The target is a gene transfer agent family protein from Hyphomicrobiales.

Target sequence: MSKPNLKAEFVSEWADGEFLFALKAGQIEELEKICDEGIGKIAFRCFSGTDFTYKHVRETIRLALIGGGMPAVEAERKAKTYIDGCPIDHQGDPFSNLKTARKVLQAVYFGWEDLPPLGEAEAGETPATEPTSETSEQPS

Starting nanobody, numbered sequentially along the chain: QVQLVESGGALVQPGGSLRLSCAASGFSVSRYFMRWYRQAPGKEREWVAGMAGRTDDTSYEDSVKGRFTISRDDARNTVYLQMNSLKPEDTAVYYCNVFIGDDYWGQGTQVTVSS

A model of the two together, with the target as the first chain:
Amino acid sequence: MSKPNLKAEFVSEWADGEFLFALKAGQIEELEKICDEGIGKIAFRCFSGTDFTYKHVRETIRLALIGGGMPAVEAERKAKTYIDGCPIDHQGDPFSNLKTARKVLQAVYFGWEDLPPLGEAEAGETPATEPTSETSEQPS
Amino acid sequence: QVQLVESGGALVQPGGSLRLSCAASGFSVSRYFMRWYRQAPGKEREWVAGMAGRTDDTSYEDSVKGRFTISRDDARNTVYLQMNSLKPEDTAVYYCNVFIGDDYWGQGTQVTVSS
Repeated sequence: MSKPNLKAEFVSEWADGEFLFALKAGQIEELEKICDEGIGKIAFRCFSGTDFTYKHVRETIRLALIGGGMPAVEAERKAKTYIDGCPIDHQGDPFSNLKTARKVLQAVYFGWEDLPPLGEAEAGETPATEPTSETSEQPS
Repeated sequence: QVQLVESGGALVQPGGSLRLSCAASGFSVSRYFMRWYRQAPGKEREWVAGMAGRTDDTSYEDSVKGRFTISRDDARNTVYLQMNSLKPEDTAVYYCNVFIGDDYWGQGTQVTVSS
């Protein structure tokens, strides 16, 4: 049987590099204090269409960088450079700030390596069920 | 492999009710954030409702609050959208969504509200 991965951490591309993101207990507690609500509600808001705030996204990323070993001053500098005044999300960017915050919070809930299914390589070129206004059937 | 299959879309009169289903496979609906979106002809897709996997917290777009209810059945691995007091403005293709490292979408189910 597979072994669950209980660590809330992962390595991902973001902004200007590749970083370890980890919300450890200390970062979770600080995030909850900053947002004045529990981690479950913070995660829910970031996954809803309208309930998250700029602070939810920003502080999730900043604190996850710190938990991953980045010095706090550097994490704040990157937040100022790559989050403040920048788009929260944009279509077709798998490393947007919103998607990065969502990955952090999903890892807290479920662990990263235990996420089902990365599955086979990217799905086929079939556009059958794309719900967006444009088909995401990109020739790649 | 993640799959979402919506069903339950129909033609219904204004004021009527409809329940949409999203049958999920490849993951447990109790572990992730499940969402409903809709897209009317010529419009951008819009978020309608969401449900947290672990806490039962729900959230709704303002125009559907009090009329729509998201729920799930963990034993059937299915998410529902109960739609009451339907209006012509609710006419759209309704999509189920989950985020697992990226967004996954179903094929959609057509809801038409007209006399």

Every structure and outcome here comes from a model's prediction, and none was measured in an assay.

## Round 1: F33V+S59Q

Binder Phe33 in CDR1 became a smaller valine, and Ser59 in CDR2 a longer glutamine. The starting design had no reliable pose, so neither old residue had known contacts. With F33V+S59Q, predicted binding appeared diminished. The variant also lacked a reliable pose, which left the loss unexplained.

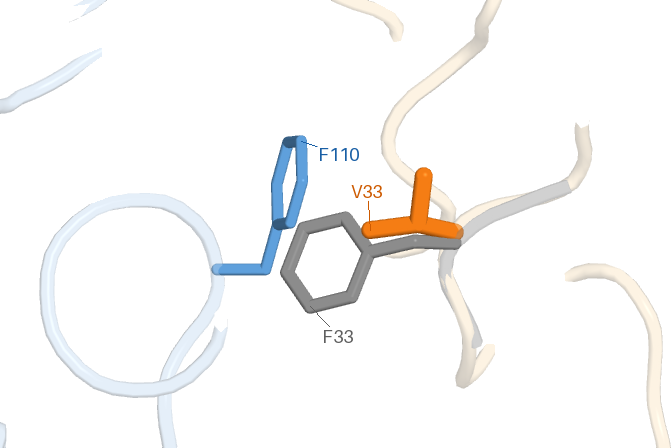
F33V near target Phe110, with the old binder laid onto the new pose; in close-ups the old side chain is gray, the new one orange and target residues blue. Here and below, any dashes link polar atoms that lie close in one sampled model; the text goes by what most predictions agree on, which may be fewer bonds.

## Round 2: F33I+R54K

Binder Phe33 became isoleucine, and Arg54 in CDR2 became lysine, again with no contacts to go on. The complex was predicted to be less stable. The pair removed an aromatic ring and kept a positive charge, but with placement still uncertain, neither mutation could be singled out.

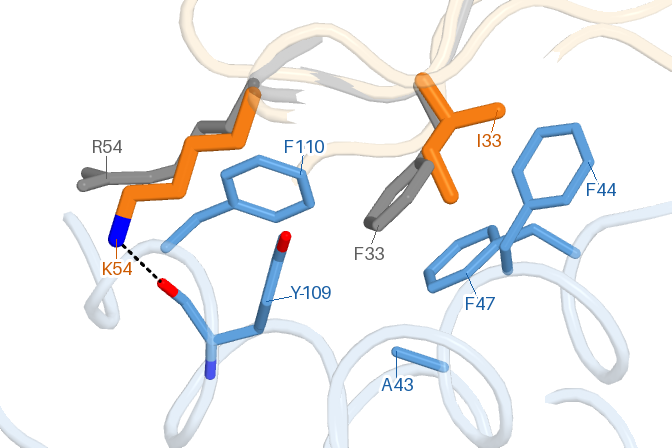
F33I+R54K near target Phe44, Phe47, Tyr109 and Phe110, with the old binder laid onto the new pose.

## Round 3: F33I+A52L

The same isoleucine was paired with a bulkier leucine at binder Ala52 in CDR2, whose surroundings were also unknown. The calculations indicated that F33I+A52L disfavored complex formation. No trustworthy pose emerged. Every variant so far had lost the ring at position 33, a possible common cause.

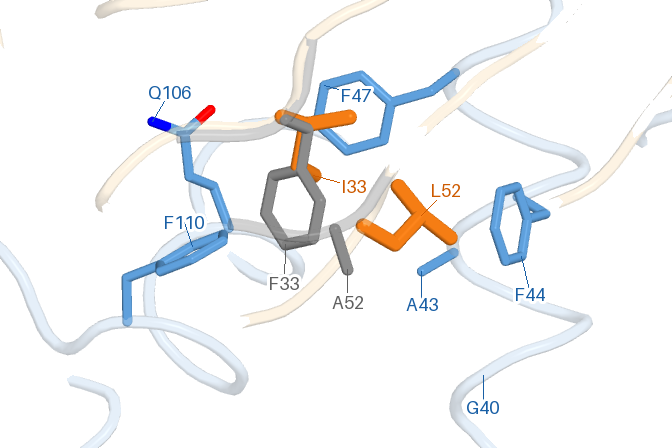
F33I+A52L near target Ala43, Phe44, Phe47 and Phe110, with the old binder laid onto the new pose.

## Round 4: F33Y+I100E

Binder Phe33 gained a hydroxyl, and hydrophobic Ile100 in CDR3 became an acid. Neither had established partners. In a word, the prediction was worse. The binder remained poorly placed, and keeping a ring at position 33 was not enough in this pairing.

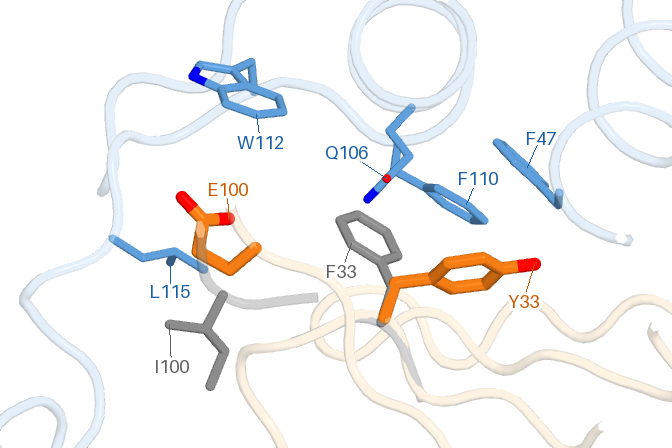
F33Y+I100E near target Phe47, Phe110, Trp112 and Leu115, with the old binder laid onto the new pose.

## Round 5: R31Q+F99M

Binder Arg31 in CDR1 lost its charge, and Phe99 in CDR3 became a flexible methionine. Their original contacts were likewise unknown. Compared with the working design, still the starting sequence, R31Q+F99M produced looser predicted binding. There was no dependable structure to explain why.

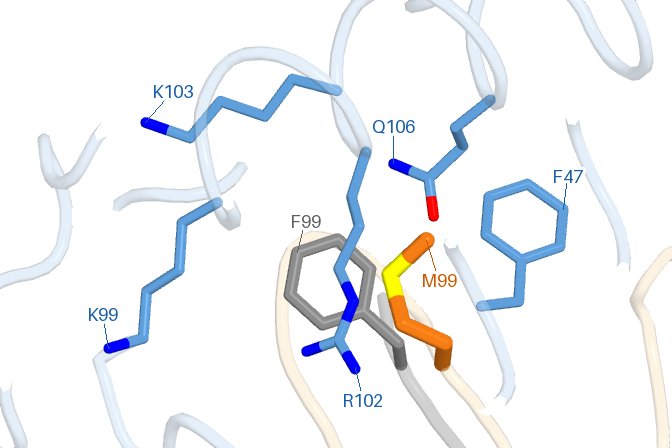
F99M near target Phe47, Lys99, Arg102, Lys103 and Gln106.

## Round 6: T55S+Y104L

Binder Thr55 in CDR2 lost a methyl group, and Tyr104 at the end of CDR3 became leucine. Neither could be placed against the target beforehand. The predicted result was an improvement in binding, and this variant became the working design.

A credible pose now appeared. Binder Ser55 hydrogen-bonded to target Tyr109, while Leu104 made no consistent contact. The hydrogen bond may have helped, but an indirect effect of Leu104 on CDR3 was also possible.

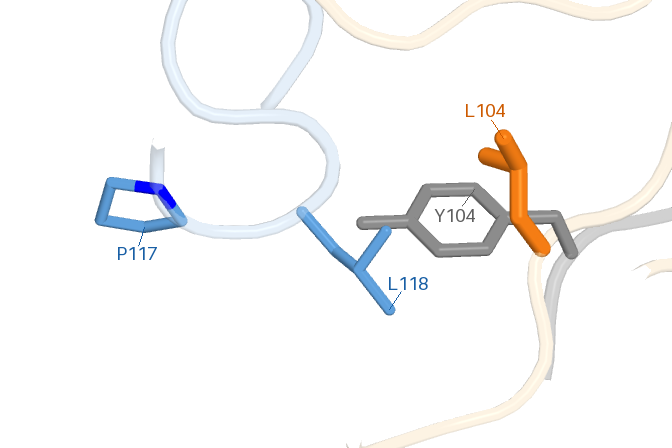
Y104L near target Pro117 and Leu118.

## Round 7: F99Y+D103V

Both mutations fell in CDR3. Binder Phe99 had rested against target Phe47, Lys99, Arg102 and Lys103, with a backbone hydrogen bond to Gln106. Binder Asp103 had only grazed target Lys99 and Leu118.

With F99Y+D103V, predicted binding appeared greatly diminished, and the pose became unreliable. The added hydroxyl may have crowded a closely packed site, or valine may have suited the loop less well than a small polar residue.

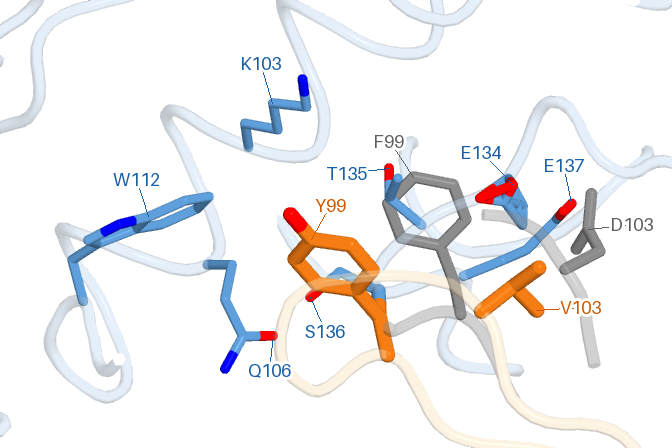
F99Y+D103V near target Lys103, Gln106, Trp112 and Glu137.

## Round 8: F33P+G101A

Binder Phe33 became proline, and Gly101 in CDR3 became alanine. The phenyl ring had sat among target Ala43, Phe44, Phe47, Tyr109 and Phe110, while the glycine had brushed target Pro94, Lys99 and Lys103.

The complex was predicted to be far less stable, and no convincing pose remained. Proline probably could not fill that aromatic patch, and it also removed a backbone hydrogen-bond donor. Alanine may have added strain to CDR3.

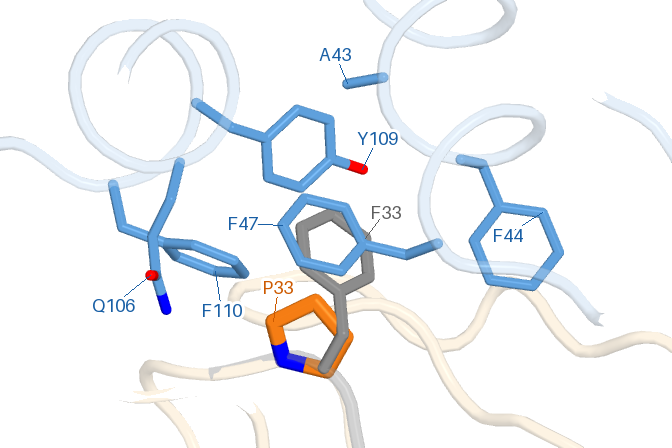
F33P near target Phe44, Phe47, Tyr109 and Phe110, with the variant laid onto the earlier pose.

## Round 9: D57S+L104Y

Binder Asp57 in CDR2, which had leaned on target Phe44, was shortened to serine. Leu104, which had no regular partner, reverted to tyrosine.

The calculations indicated that D57S+L104Y strongly disfavored complex formation. The binder lost its defined position even though Ser55 remained. This was consistent with Leu104 having mattered in round 6, but reduced packing on target Phe44 could also have been responsible.

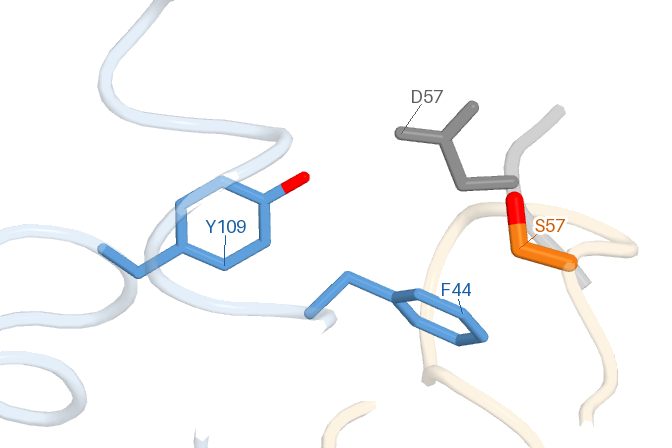
D57S near target Phe44 and Tyr109.

## Round 10: Y32A+D102E

Binder Tyr32 in CDR1, which had packed against target Gln106 and Leu115, was cut back to alanine. Binder Asp102 in CDR3 became the longer glutamate. It had lain against target Pro94 and Lys99 and formed a salt bridge with that lysine.

The predicted verdict was worse, and the pose was again uncertain. Losing the tyrosine ring was a likely cause, although glutamate may have kept the charge while misplacing it.

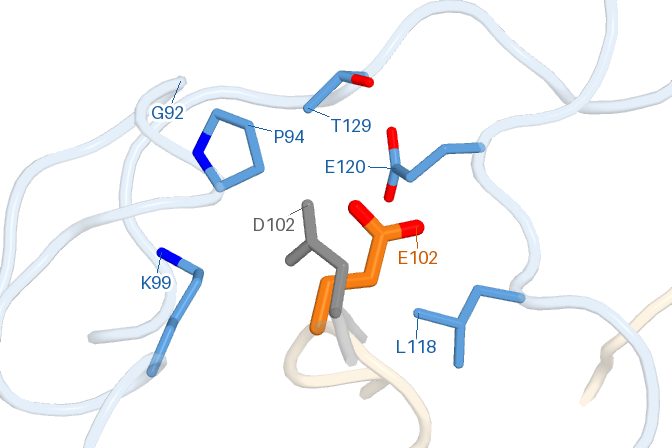
D102E near target Gly92, Pro94, Lys99 and Leu118.

## Round 11: G50T+D103N

Binder Gly50 in CDR2, which had scarcely reached target Phe44, became threonine. Binder Asp103, in light contact with target Lys99 and Leu118, became its neutral counterpart, asparagine. Compared with the working design, G50T+D103N produced much tighter predicted binding, and both were carried forward.

Thr50 packed against target Phe44 and Phe47 and hydrogen-bonded to the Phe47 backbone. Threonine plausibly suited this spot by offering a methyl for the rings and a hydroxyl for the main chain. Asn103 hydrogen-bonded to target Glu137, which an aspartate would tend to repel. The pose also shifted, adding hydrogen bonds from the binder's Arg31 backbone to target Gln106 and from binder Ser59 to target Ser48. Either mutation could have driven the gain.

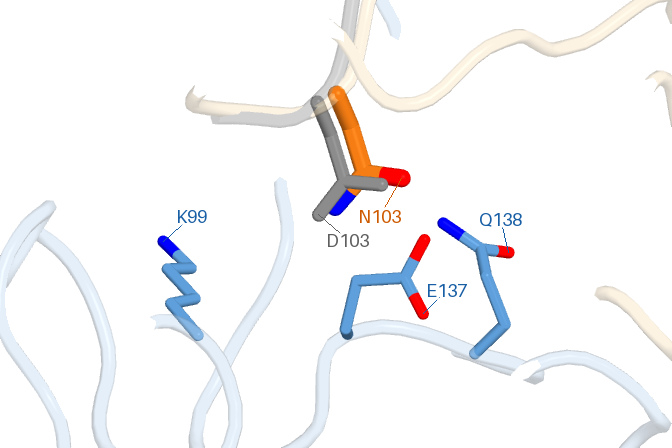
D103N near target Lys99, Glu137 and Gln138.

## Round 12: G53P+L104P

Prolines replaced binder Gly53 in CDR2, which had skimmed target Phe110, and Leu104, which now rested on target Ala123. The predicted result was a large loss of binding, with no reliable pose. Since both old residues had limited contacts, proline's rigid backbone may have distorted one or both loops.

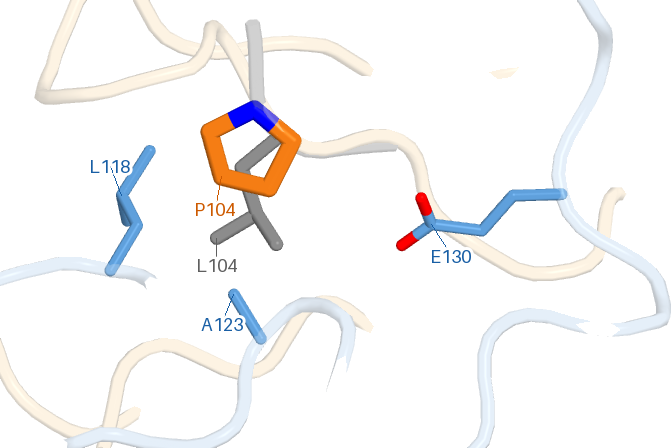
L104P near target Leu118, Ala123 and Glu130, with the variant laid onto the earlier pose.

## Round 13: R54N+F99L

Binder Arg54, which had no lasting contact, became asparagine. Binder Phe99, still packed against target Phe47, Lys99, Arg102 and Lys103, became leucine. With R54N+F99L, predicted binding appeared enhanced, and this became the working design.

Asn54 also stayed clear of the target. Leu99 kept the packing on target Phe47, Arg102 and Lys103 and made a backbone hydrogen bond to Gln106. Binder Phe33 gained packing and a backbone hydrogen bond with target Gln106, while Arg31 lost its bond to that residue. The binder's Gly101 backbone also bonded to target Lys103. The smaller leucine may have let the loops settle closer, though a contribution from removing Arg54's charge could not be excluded.

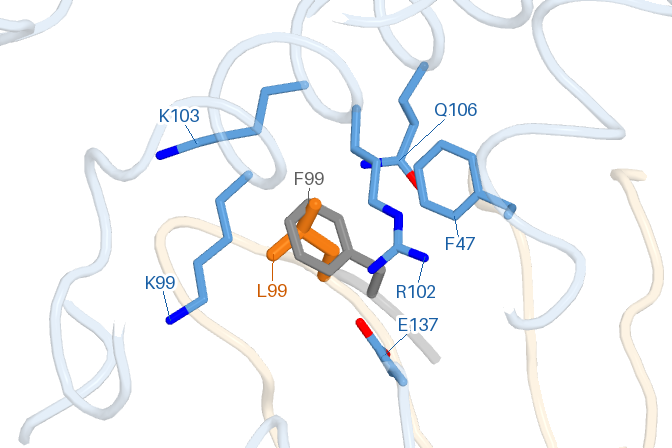
F99L near target Phe47, Lys99, Arg102, Lys103 and Gln106.

## Round 14: L99V+N103L

Binder Leu99, with the contacts just described, was shortened to valine. Binder Asn103, by now only lightly touching target Lys99 and Glu137, became leucine. The complex was predicted to be much less stable.

The pose moved. Val99 kept only its packing on target Phe47, and Leu103 grazed target Leu118 and Glu125. Binder Phe33 lost its hold on target Gln106, which bonded to the Arg31 backbone again, and binder Arg35 came away from target Phe47. Valine was probably too short to span the site, although the loss of polarity at position 103 may have contributed.

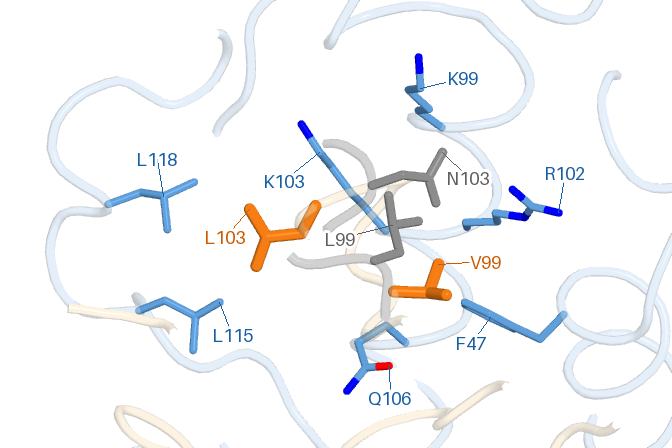
L99V+N103L near target Phe47, Arg102, Lys103, Gln106 and Leu118.

## Round 15: Y32S+N103K

Binder Tyr32, which had packed on target Gln106 and Leu115 and hydrogen-bonded to Glu113, became serine. Binder Asn103, at the margin near target Lys99 and Glu137, became lysine. The calculations indicated that Y32S+N103K strongly disfavored complex formation.

In the shifted pose, Ser32 only brushed target Gln106 and Phe110, and binder Lys103 grazed the like-charged target Lys99. Binder Phe33 lost its contacts with target Gln106, and Ala52 left target Tyr109, while Thr50 gained packing on target Ser48. As in round 10, removing the tyrosine ring may have loosened CDR1, here perhaps compounded by charge repulsion.

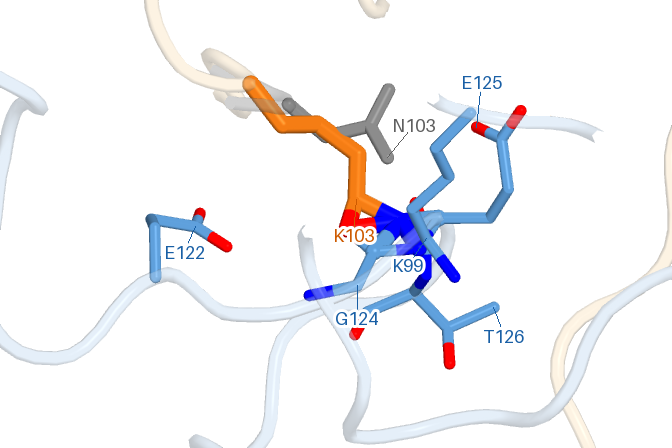
N103K near target Lys99, Glu122 and Glu125, with the old binder laid onto the new pose.

## Round 16: F33Y+D102L

Binder Phe33 became tyrosine, and Asp102 became leucine. The phenylalanine had been surrounded by target Ala43, Phe44, Phe47, Gln106, Tyr109 and Phe110, with its backbone bonded to Gln106. The aspartate had packed on target Pro94 and Lys99 and paired with the lysine's charge.

The prediction, in short, was far worse, and the binder could no longer be placed reliably. A hydroxyl may have fitted poorly in the largely nonpolar patch, and leucine could not form the salt bridge. The two effects were not separated.

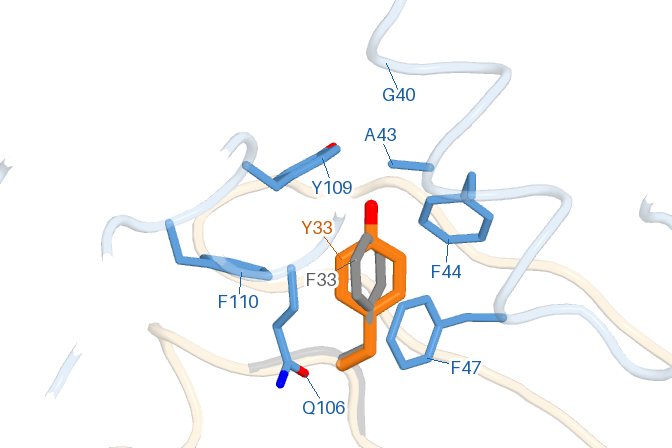
F33Y near target Phe44, Phe47, Gln106, Tyr109 and Phe110, with the variant laid onto the earlier pose.

## What the predictions favored

The best design came from round 13 and carried G50T+R54N+T55S+F99L+D103N+Y104L. It was predicted to bind far better than the start, with a confidently modelled interface.

Final sequence: QVQLVESGGALVQPGGSLRLSCAASGFSVSRYFMRWYRQAPGKEREWVATMAGNSDDTSYEDSVKGRFTISRDDARNTVYLQMNSLKPEDTAVYYCNVLIGDNLWGQGTQVTVSS

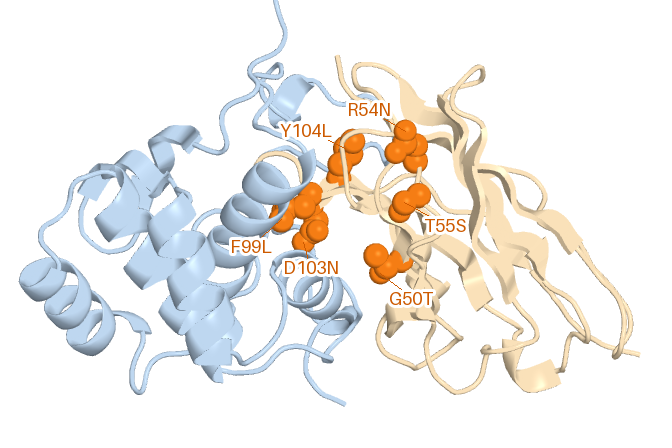
The whole final complex, with the target pale blue, the binder pale orange and side chains that differ from the start as orange spheres.

The predictions favored covering the target's aromatic patch of Phe44, Phe47, Tyr109 and Phe110, with binder Phe33 at its center. Around it, they favored a small polar side chain able to pack at binder position 50 (threonine), alongside Ala52 and Asp57. In the final model, Asp57 rather than Ser55 held the hydrogen bond to target Tyr109, while binder Trp47 and Ser59 engaged target Ser48.

Along the target helix bearing Lys99, Arg102, Lys103 and Gln106, the preferred arrangement was a medium-sized hydrophobic residue at binder position 99 (leucine) and a short acid at 102 to pair with target Lys99. The backbones of binder Phe33 and Leu99 bonded to target Gln106, and that of Gly101 to target Lys103. At the rim, binder Tyr32 and Ile100 covered target Leu115, and Arg31 paired with target Glu113. Neutral, polar asparagine was favored at binder position 103, and leucine at 104, where it packed on target Leu118.

The predictions argued against replacing binder Phe33 or Asp102, shrinking Tyr32, placing valine, methionine or tyrosine at 99, putting hydrophobic or positive residues at 103, and introducing the loop prolines tried here. Because every mutation was made as part of a pair, these preferences remained inferences about individual positions.